Client: What is the target?

Consultant: It is a fungal polyketide cyclase/dehydrase from leotiomyceta, possibly just one domain of the protein.

Client: The binder is a 123-residue nanobody, numbered sequentially rather than by an antibody scheme. Here are the sequences.

Target: MLLFSTLLAFVPLVFGNPSRYPIVDCTDVGLYSTPTYGLVDAVFSVCASITIKGTTKQVCDAILDFRRYSEWNTFVYNAIPPAGVDSPAQVRVGMPIRFSSTGIPPGSSSNATDIVTVVRRPLLTAWKNDELEALIGHSEHVSAFTPLGGGWTRYTHWQTQYGEKAREVLLPLKDHFQHQFEVLARDLKGYVERN

Starting nanobody: QVQLVESGGGLVQAGGSLRLSCAASGRTSSIYTMGWFRQAPGKERESVAAILLVVGRTHYADSVKGRFTISRDNSKNTVYLQMNSLKPEDTAVYYCAASRQFPSIFEDDYDYWGQGTQVTVSS

Folding the sequences together gives this model.
Amino acid sequence: MLLFSTLLAFVPLVFGNPSRYPIVDCTDVGLYSTPTYGLVDAVFSVCASITIKGTTKQVCDAILDFRRYSEWNTFVYNAIPPAGVDSPAQVRVGMPIRFSSTGIPPGSSSNATDIVTVVRRPLLTAWKNDELEALIGHSEHVSAFTPLGGGWTRYTHWQTQYGEKAREVLLPLKDHFQHQFEVLARDLKGYVERN
Amino acid sequence: QVQLVESGGGLVQAGGSLRLSCAASGRTSSIYTMGWFRQAPGKERESVAAILLVVGRTHYADSVKGRFTISRDNSKNTVYLQMNSLKPEDTAVYYCAASRQFPSIFEDDYDYWGQGTQVTVSS
């Protein structure tokens, strides 16, 4: 009986666990938790939110439709999923996505391979990057889709940068990250509403 | 449309020093990272050092930390690799490389490459 009680203590202590996809309010100044990393070693966060005329399914599908990013997304101008992944419905946790982005700093580009960490259609998606830990630390990008009724969605996305290299190398560029997150949100609104 | 020209290679005894230079010309305003790579006979080319031009931060391979220093001149058109306490295992062709990406340390992220300069460290 005694050992059985201690074995039950190894059941994940999920009650009171705030890291399970907290709703982020971009008006709050500070650090935002992410599904994989929480707040451990968090350095800075960026967050953008916008109201879109479209269902959560429509907005979530647009975010997961990686092969169409070049049609609308002026921040992340290309996204390459694995061969054979041609639709939002095929995206799964563990998939590598090759993202190409621009504007951090202005005039530059970047390529990064992120790993999909969350796909809870049509409410929450996330992907992480630790490919360049020794140079820039690690990060996780989260998209949340909140239904507002009447076919409207609040799109909120945030990213937290982690580790001492993020402080050294990326923190000076935080305002460029924030600007590009606002650009993506605005581009997404335009894309979804014209379709 | 960016050209890179290395210089400063040569033969040196173990424990000695060399300074490599890389002069960049052309449309250099689009370059955000510059670095040095090396390739020894029979080995794959490896990153040695990088400088992130926007923030002025540097990165080094573990094998050269404390011995090698990457730097740039005031014009930002020339990057140097100061190599101190040289060892026979530092013998390689050294390549200067430049990237339009920020940040970059992986070979595939570099768009422009110099011709290489030989460094030979004798025991």

Which site are we discussing?

Consultant: It includes the target's Ile104–Ser108 loop, strand residues Arg98 and Ser109–Asn111, and two partly helical stretches, Glu131–Ile136 and Glu168–Leu173. All structures and outcomes here are computed predictions, with no experimental measurement behind them.

Client: Each variant edits the parent sequence, meaning the best nanobody so far. What does Phe102→Leu in CDR3 do?

Consultant: The starting nanobody has no reliable placement on the target, so Phe102 has no known partners. The variant ranks lower and is also unplaced. Leucine stays hydrophobic but gives up the aromatic ring, which may matter.

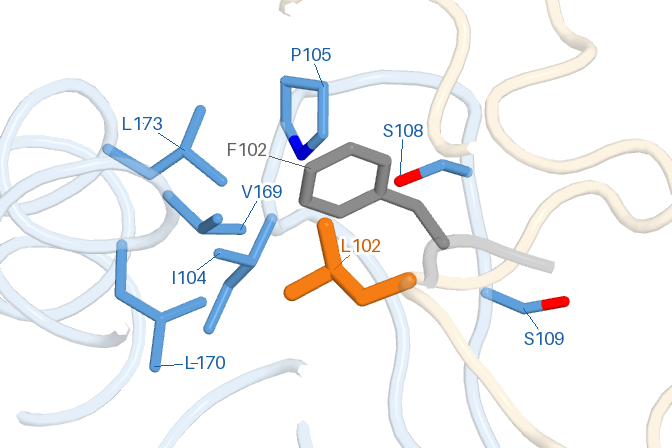
Phe102→Leu, with the old side chain gray, the new one orange, and target residues including Pro105, Val169 and Leu170 blue. Each close-up shows one of several predicted models, with close polar atoms joined by dashes; the text goes by what most predictions agree on, which may be fewer bonds.

Client: And Ser104→Arg, in the same loop?

Consultant: The serine's contacts are likewise unknown. Predicted binding is weaker, with no dependable pose. A long, charged side chain may be hard to fit here.

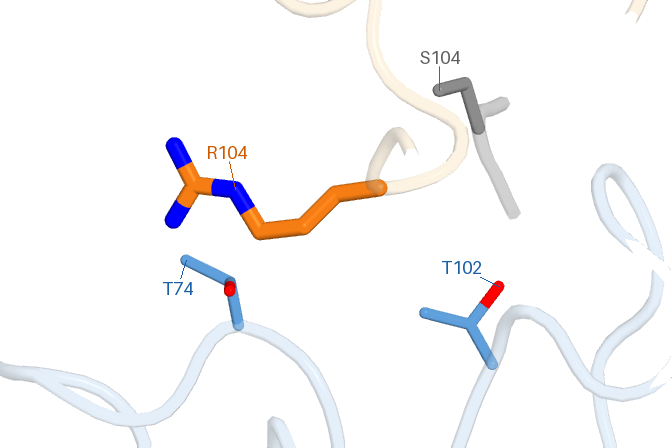
Ser104→Arg, with the old binder laid onto the new pose and target Thr74 and Thr102 drawn.

Client: What about Tyr32→Met in CDR1?

Consultant: I cannot assign the tyrosine a partner. This variant scores about level with the parent sequence, which stays. Exchanging the ring for a flexible chain leaves the docking uncertain.

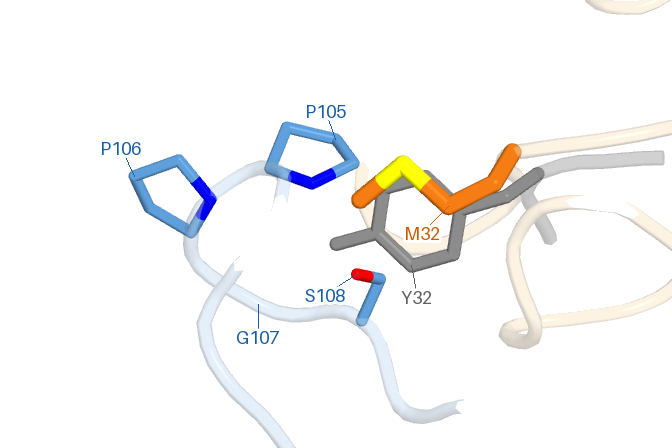
Tyr32→Met, shown with target Pro105 through Ser108.

Client: How does Gln101→Glu in CDR3 fare?

Consultant: Gln101 has no established contacts. The variant ranks lower, still without a settled pose. Glutamate keeps the shape but adds negative charge and loses a hydrogen-bond donor, and either could be the cost.

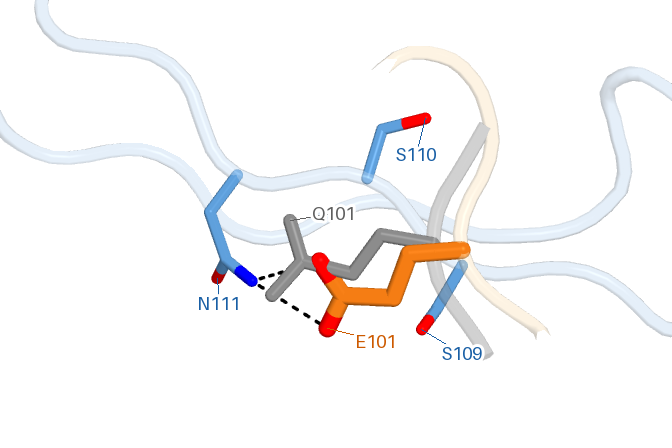
Gln101→Glu, shown with target Ser109, Ser110 and Asn111.

Client: Suppose Gln101→Glu comes with Pro103→Phe and Ile105→Ser.

Consultant: None of these CDR3 residues has a defined partner. Together the edits score below the parent sequence, and placement stays unclear. The glutamate is unfavorable alone, so this says little about the other two.

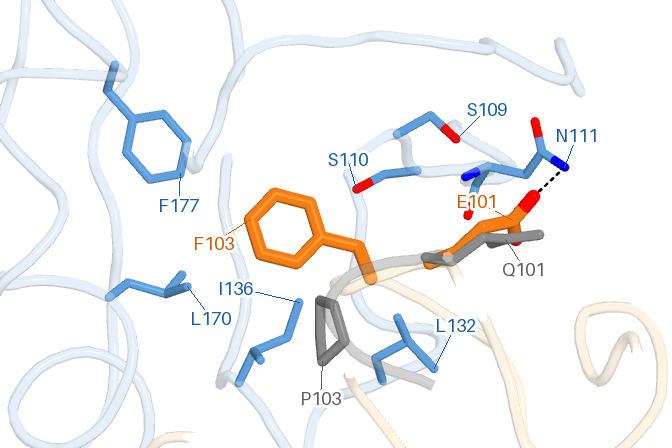
Gln101→Glu and Pro103→Phe, with target residues including Ser109, Asn111, Leu132 and Ile136.

Client: What of Tyr32→Leu, Phe102→Leu and Ile105→Val?

Consultant: All three shrink side chains whose contacts are unknown. Predicted binding is weaker, and no trustworthy pose appears. Lost hydrophobic surface could explain it, though the Phe102 edit alone might suffice.

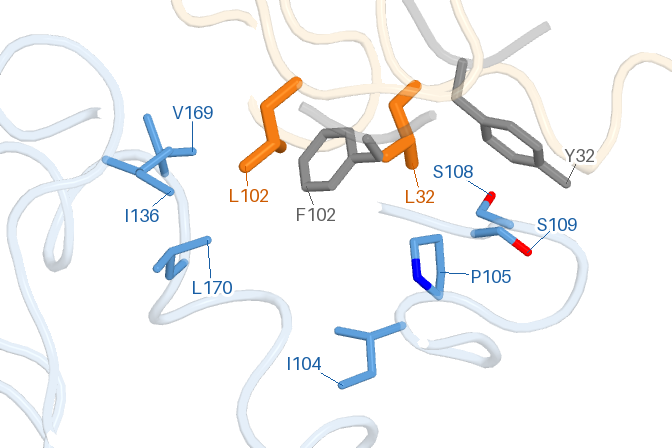
Phe102→Leu and Tyr32→Leu, with target residues including Pro105, Ser108, Val169 and Leu170.

Client: And Val54→Phe in CDR2?

Consultant: The valine's surroundings on the target are undefined. The ranking is essentially unchanged, so the parent sequence remains. Extra hydrophobic bulk here does not settle the docking.

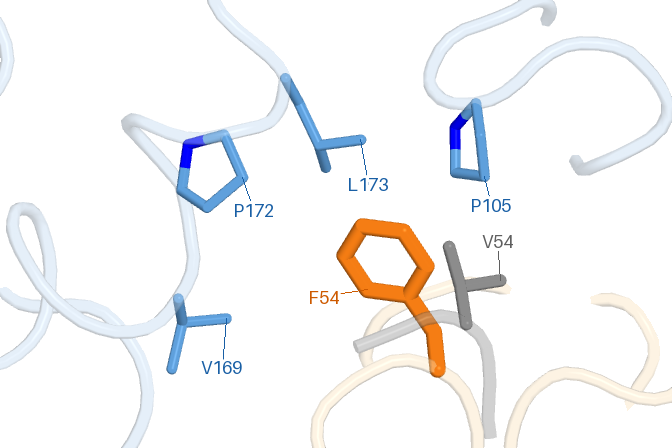
Val54→Phe, shown with target Pro105, Val169, Pro172 and Leu173.

Client: What happens with Phe102→His?

Consultant: This replaces the still unplaced phenylalanine with a smaller, polar ring. It ranks lower and yields no reliable pose. Alongside the leucine result, that suggests the position prefers a ring that is both large and nonpolar.

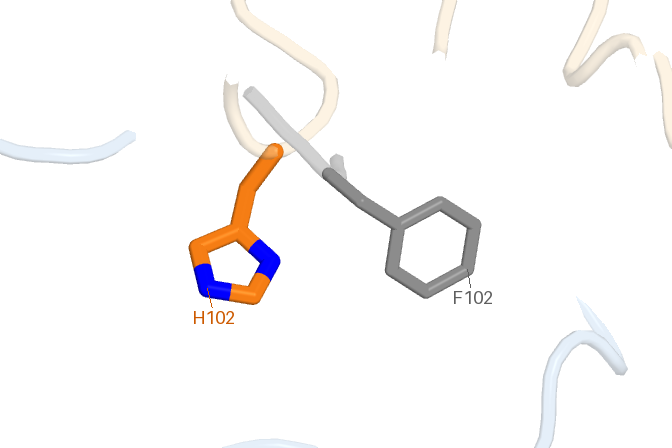
Phe102→His, with the old binder laid onto the new pose and no target residue near enough to draw.

Client: Take Tyr32→Ile, Leu52→Pro and Arg100→Gln together.

Consultant: That is one edit per CDR, none at a known contact. The variant scores below the parent sequence, its position unresolved. Proline could distort CDR2, but the lost ring or charge could also contribute.

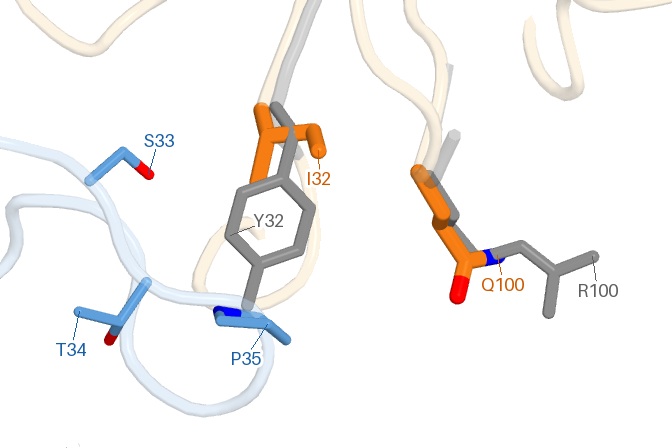
Tyr32→Ile and Arg100→Gln, with the old binder laid onto the new pose and target Ser33, Thr34 and Pro35 drawn.

Client: How about Tyr32→Trp, Leu52→Thr and Ser104→Ala?

Consultant: Again I cannot say what the old residues touch. Predicted binding is weaker. With the pose still doubtful, contacts offer no explanation.

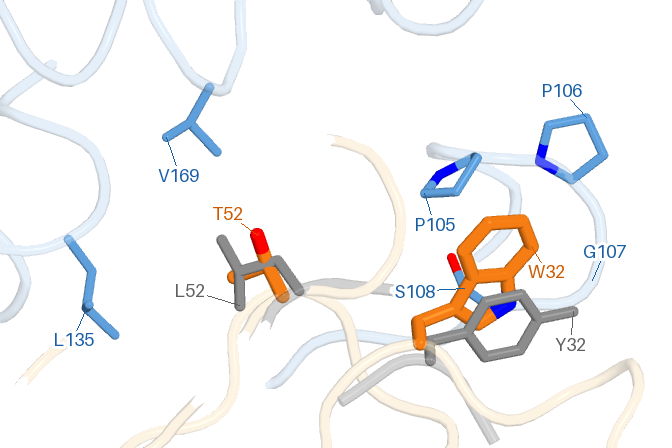
Tyr32→Trp and Leu52→Thr, with target Pro105 through Ser108, Leu135 and Val169.

Client: And Arg57→Tyr in CDR2, with Gln101→Val and Ile105→Ser?

Consultant: These residues also lack assigned partners. The combination ranks lower and remains unplaced. It removes a charge, an amide and a hydrophobic side chain at once, so I cannot separate the causes.

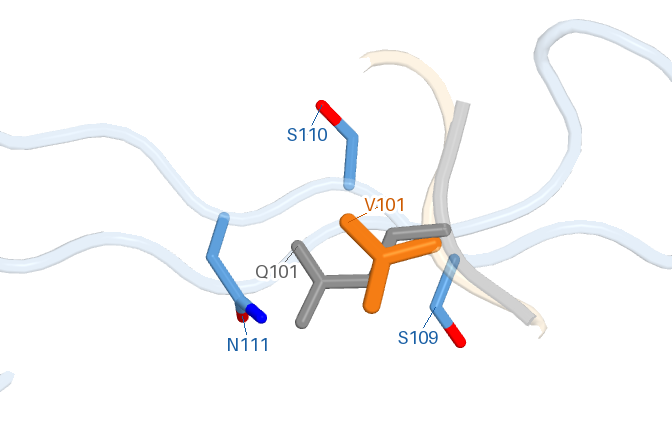
Gln101→Val, shown with target Ser109, Ser110 and Asn111.

Client: What does Pro103→Ala do alone?

Consultant: The proline has no known contact, but its ring constrains the CDR3 backbone. Predicted binding is far stronger, and this variant becomes the parent sequence. A credible pose now emerges, in which Ala103 only grazes the target's Leu132 and Ile136.

So little contact can hardly explain the gain. More likely, alanine lets CDR3 adopt a shape that fits. The earlier phenylalanine also removes the ring without such a gain, perhaps because of its bulk or its companion edits.

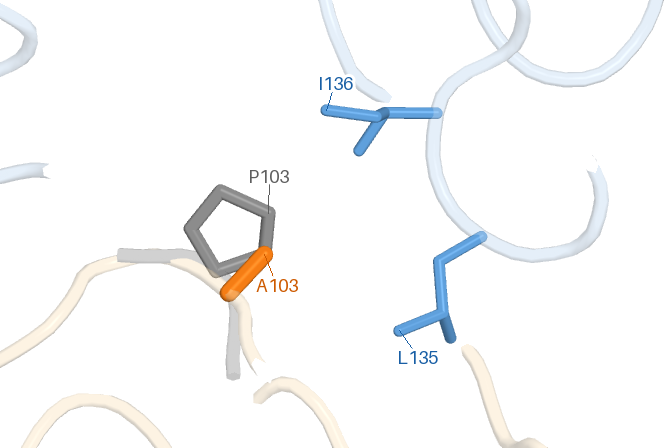
Pro103→Ala, shown with target Leu135 and Ile136.

Client: From there, what about Tyr32→Phe, with Ser99→Thr and Phe106→Arg in CDR3?

Consultant: Tyr32 hydrogen-bonds to the backbone of target Pro106 and rests against Gly107 and Ser108. Ser99 makes no lasting contact, while Phe106 lies against target Glu131 and Leu132.

The variant scores above the parent sequence and replaces it, with all three edits. Phe32 loses the hydrogen bond but covers target Pro105, Gly107 and Ser108, and Thr99 stays off the target. Arg106 sits against target Arg98, an awkward pairing of positive charges. A nonpolar ring plausibly suits that proline- and glycine-rich loop, but no edit can be credited separately.

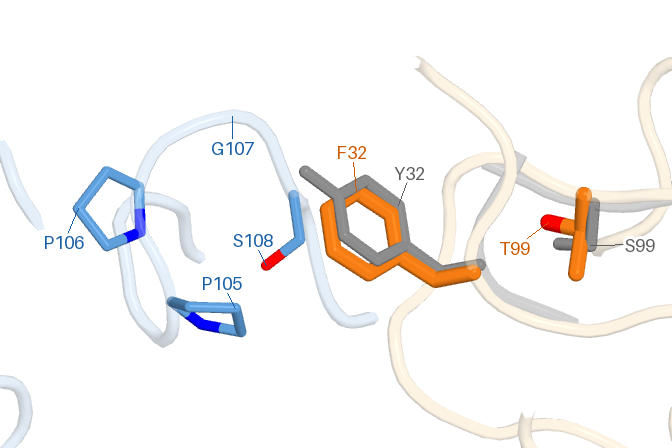
Tyr32→Phe and Ser99→Thr, with target Pro105 through Ser108.

Client: What about Gly56→Asn in CDR2, with Arg100→Lys and Ser104→Thr?

Consultant: Gly56 has no steady partner. Arg100 forms a backbone-to-backbone hydrogen bond with target Ser109, and Ser104 brushes target Leu132.

This variant ranks higher, so all three edits enter the parent sequence. Asn56 makes no lasting contact, Lys100 keeps the backbone bond, and Thr104 lightly touches target Leu132 and Leu135.

Elsewhere, the nanobody's Leu52 gains contact with target Val169, Val54 with target Pro105, and His59 with target Ala134. Its Arg57 loses contact with target Lys165 and a salt bridge to Glu168, while its Gln101 loses a hydrogen bond to target Ser109. I infer that the loops resettle toward hydrophobic packing, though which edit drives this is unclear.

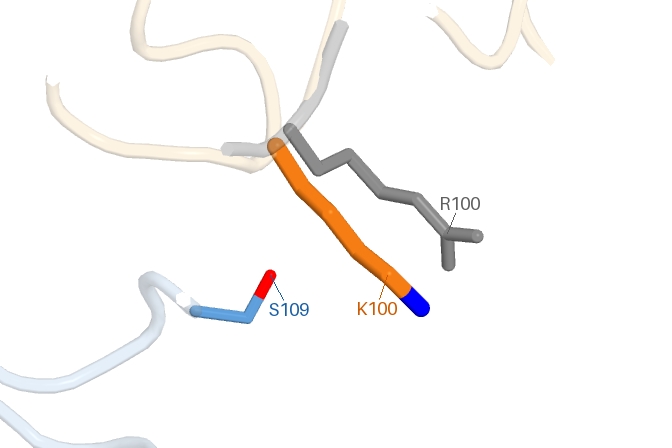
Arg100→Lys, shown with target Ser109.

Client: And Leu52→Pro, Phe102→Tyr and Ala103→Ser?

Consultant: Leu52 lies against target Leu135 and Val169. Phe102 nestles among target Pro105, Val169, Leu170 and Leu173, and its backbone hydrogen-bonds to that of Ser109. Ala103 skims target Leu132, Leu135 and Ile136.

Predicted binding is far weaker, and the pose becomes unreliable, so the parent sequence stands. The edits bring two hydroxyls to a greasy surface and a backbone constraint to CDR2. Any of these could be responsible.

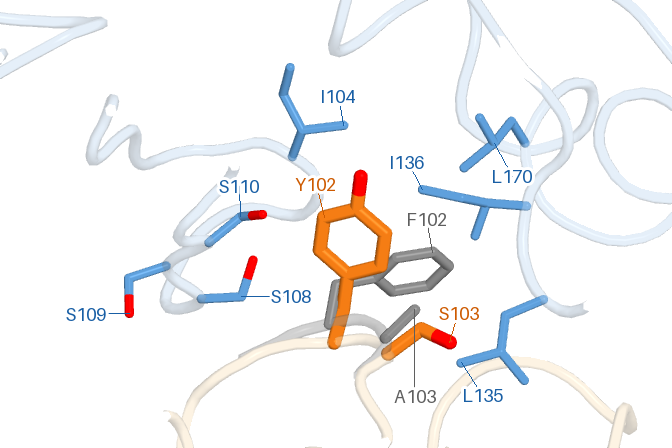
Phe102→Tyr and Ala103→Ser, with target residues including Ser109, Leu135, Ile136 and Leu170.

Client: Which design is best overall?

Consultant: The one carrying Tyr32→Phe, Gly56→Asn, Ser99→Thr, Arg100→Lys, Pro103→Ala, Ser104→Thr and Phe106→Arg. It ranks far higher than the start, with a confidently predicted interface.

Its sequence is: QVQLVESGGGLVQAGGSLRLSCAASGRTSSIFTMGWFRQAPGKERESVAAILLVVNRTHYADSVKGRFTISRDNSKNTVYLQMNSLKPEDTAVYYCAATKQFATIREDDYDYWGQGTQVTVSS

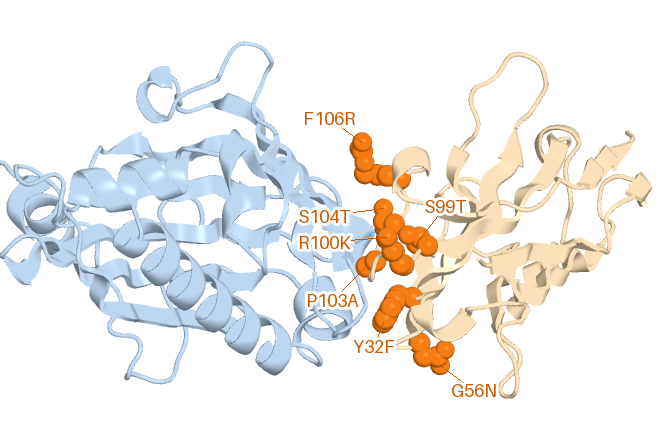
The whole final complex, with the target pale blue, the binder pale orange and side chains that differ from the start as orange spheres.

Client: So what does this target want from a binder?

Consultant: The predictions favor hydrophobic packing next to backbone pairing. The nanobody's Phe102 supplies both, meeting target Pro105, Val169, Leu170 and Leu173 while it and Lys100 bond to the Ser109 backbone. Binder Phe32 covers the target's Pro105–Ser108 loop. Nonpolar side chains at binder positions 52, 54, 55 and 105 meet target Pro105, Leu135, Val169 and Pro172, with binder Arg57 and His59 adding packing.

Polar groups complete the interface. Binder Gln101 hydrogen-bonds to the backbone of target Asn111, and binder Asp109 also bonds to that asparagine. In this design, binder Arg106 forms a salt bridge with target Glu131, though it remains near the like-charged Arg98.

The clearest preference is for alanine over proline at binder position 103. The predictions favor keeping phenylalanine at 102, glutamine at 101 and a small residue at 104. Single edits on the starting nanobody argue against leucine or histidine at 102, glutamate at 101 and arginine at 104. Replacing Leu52 or Ile105, or adding hydroxyls at 102 and 103, also looks unfavorable, but that evidence comes only from combined edits.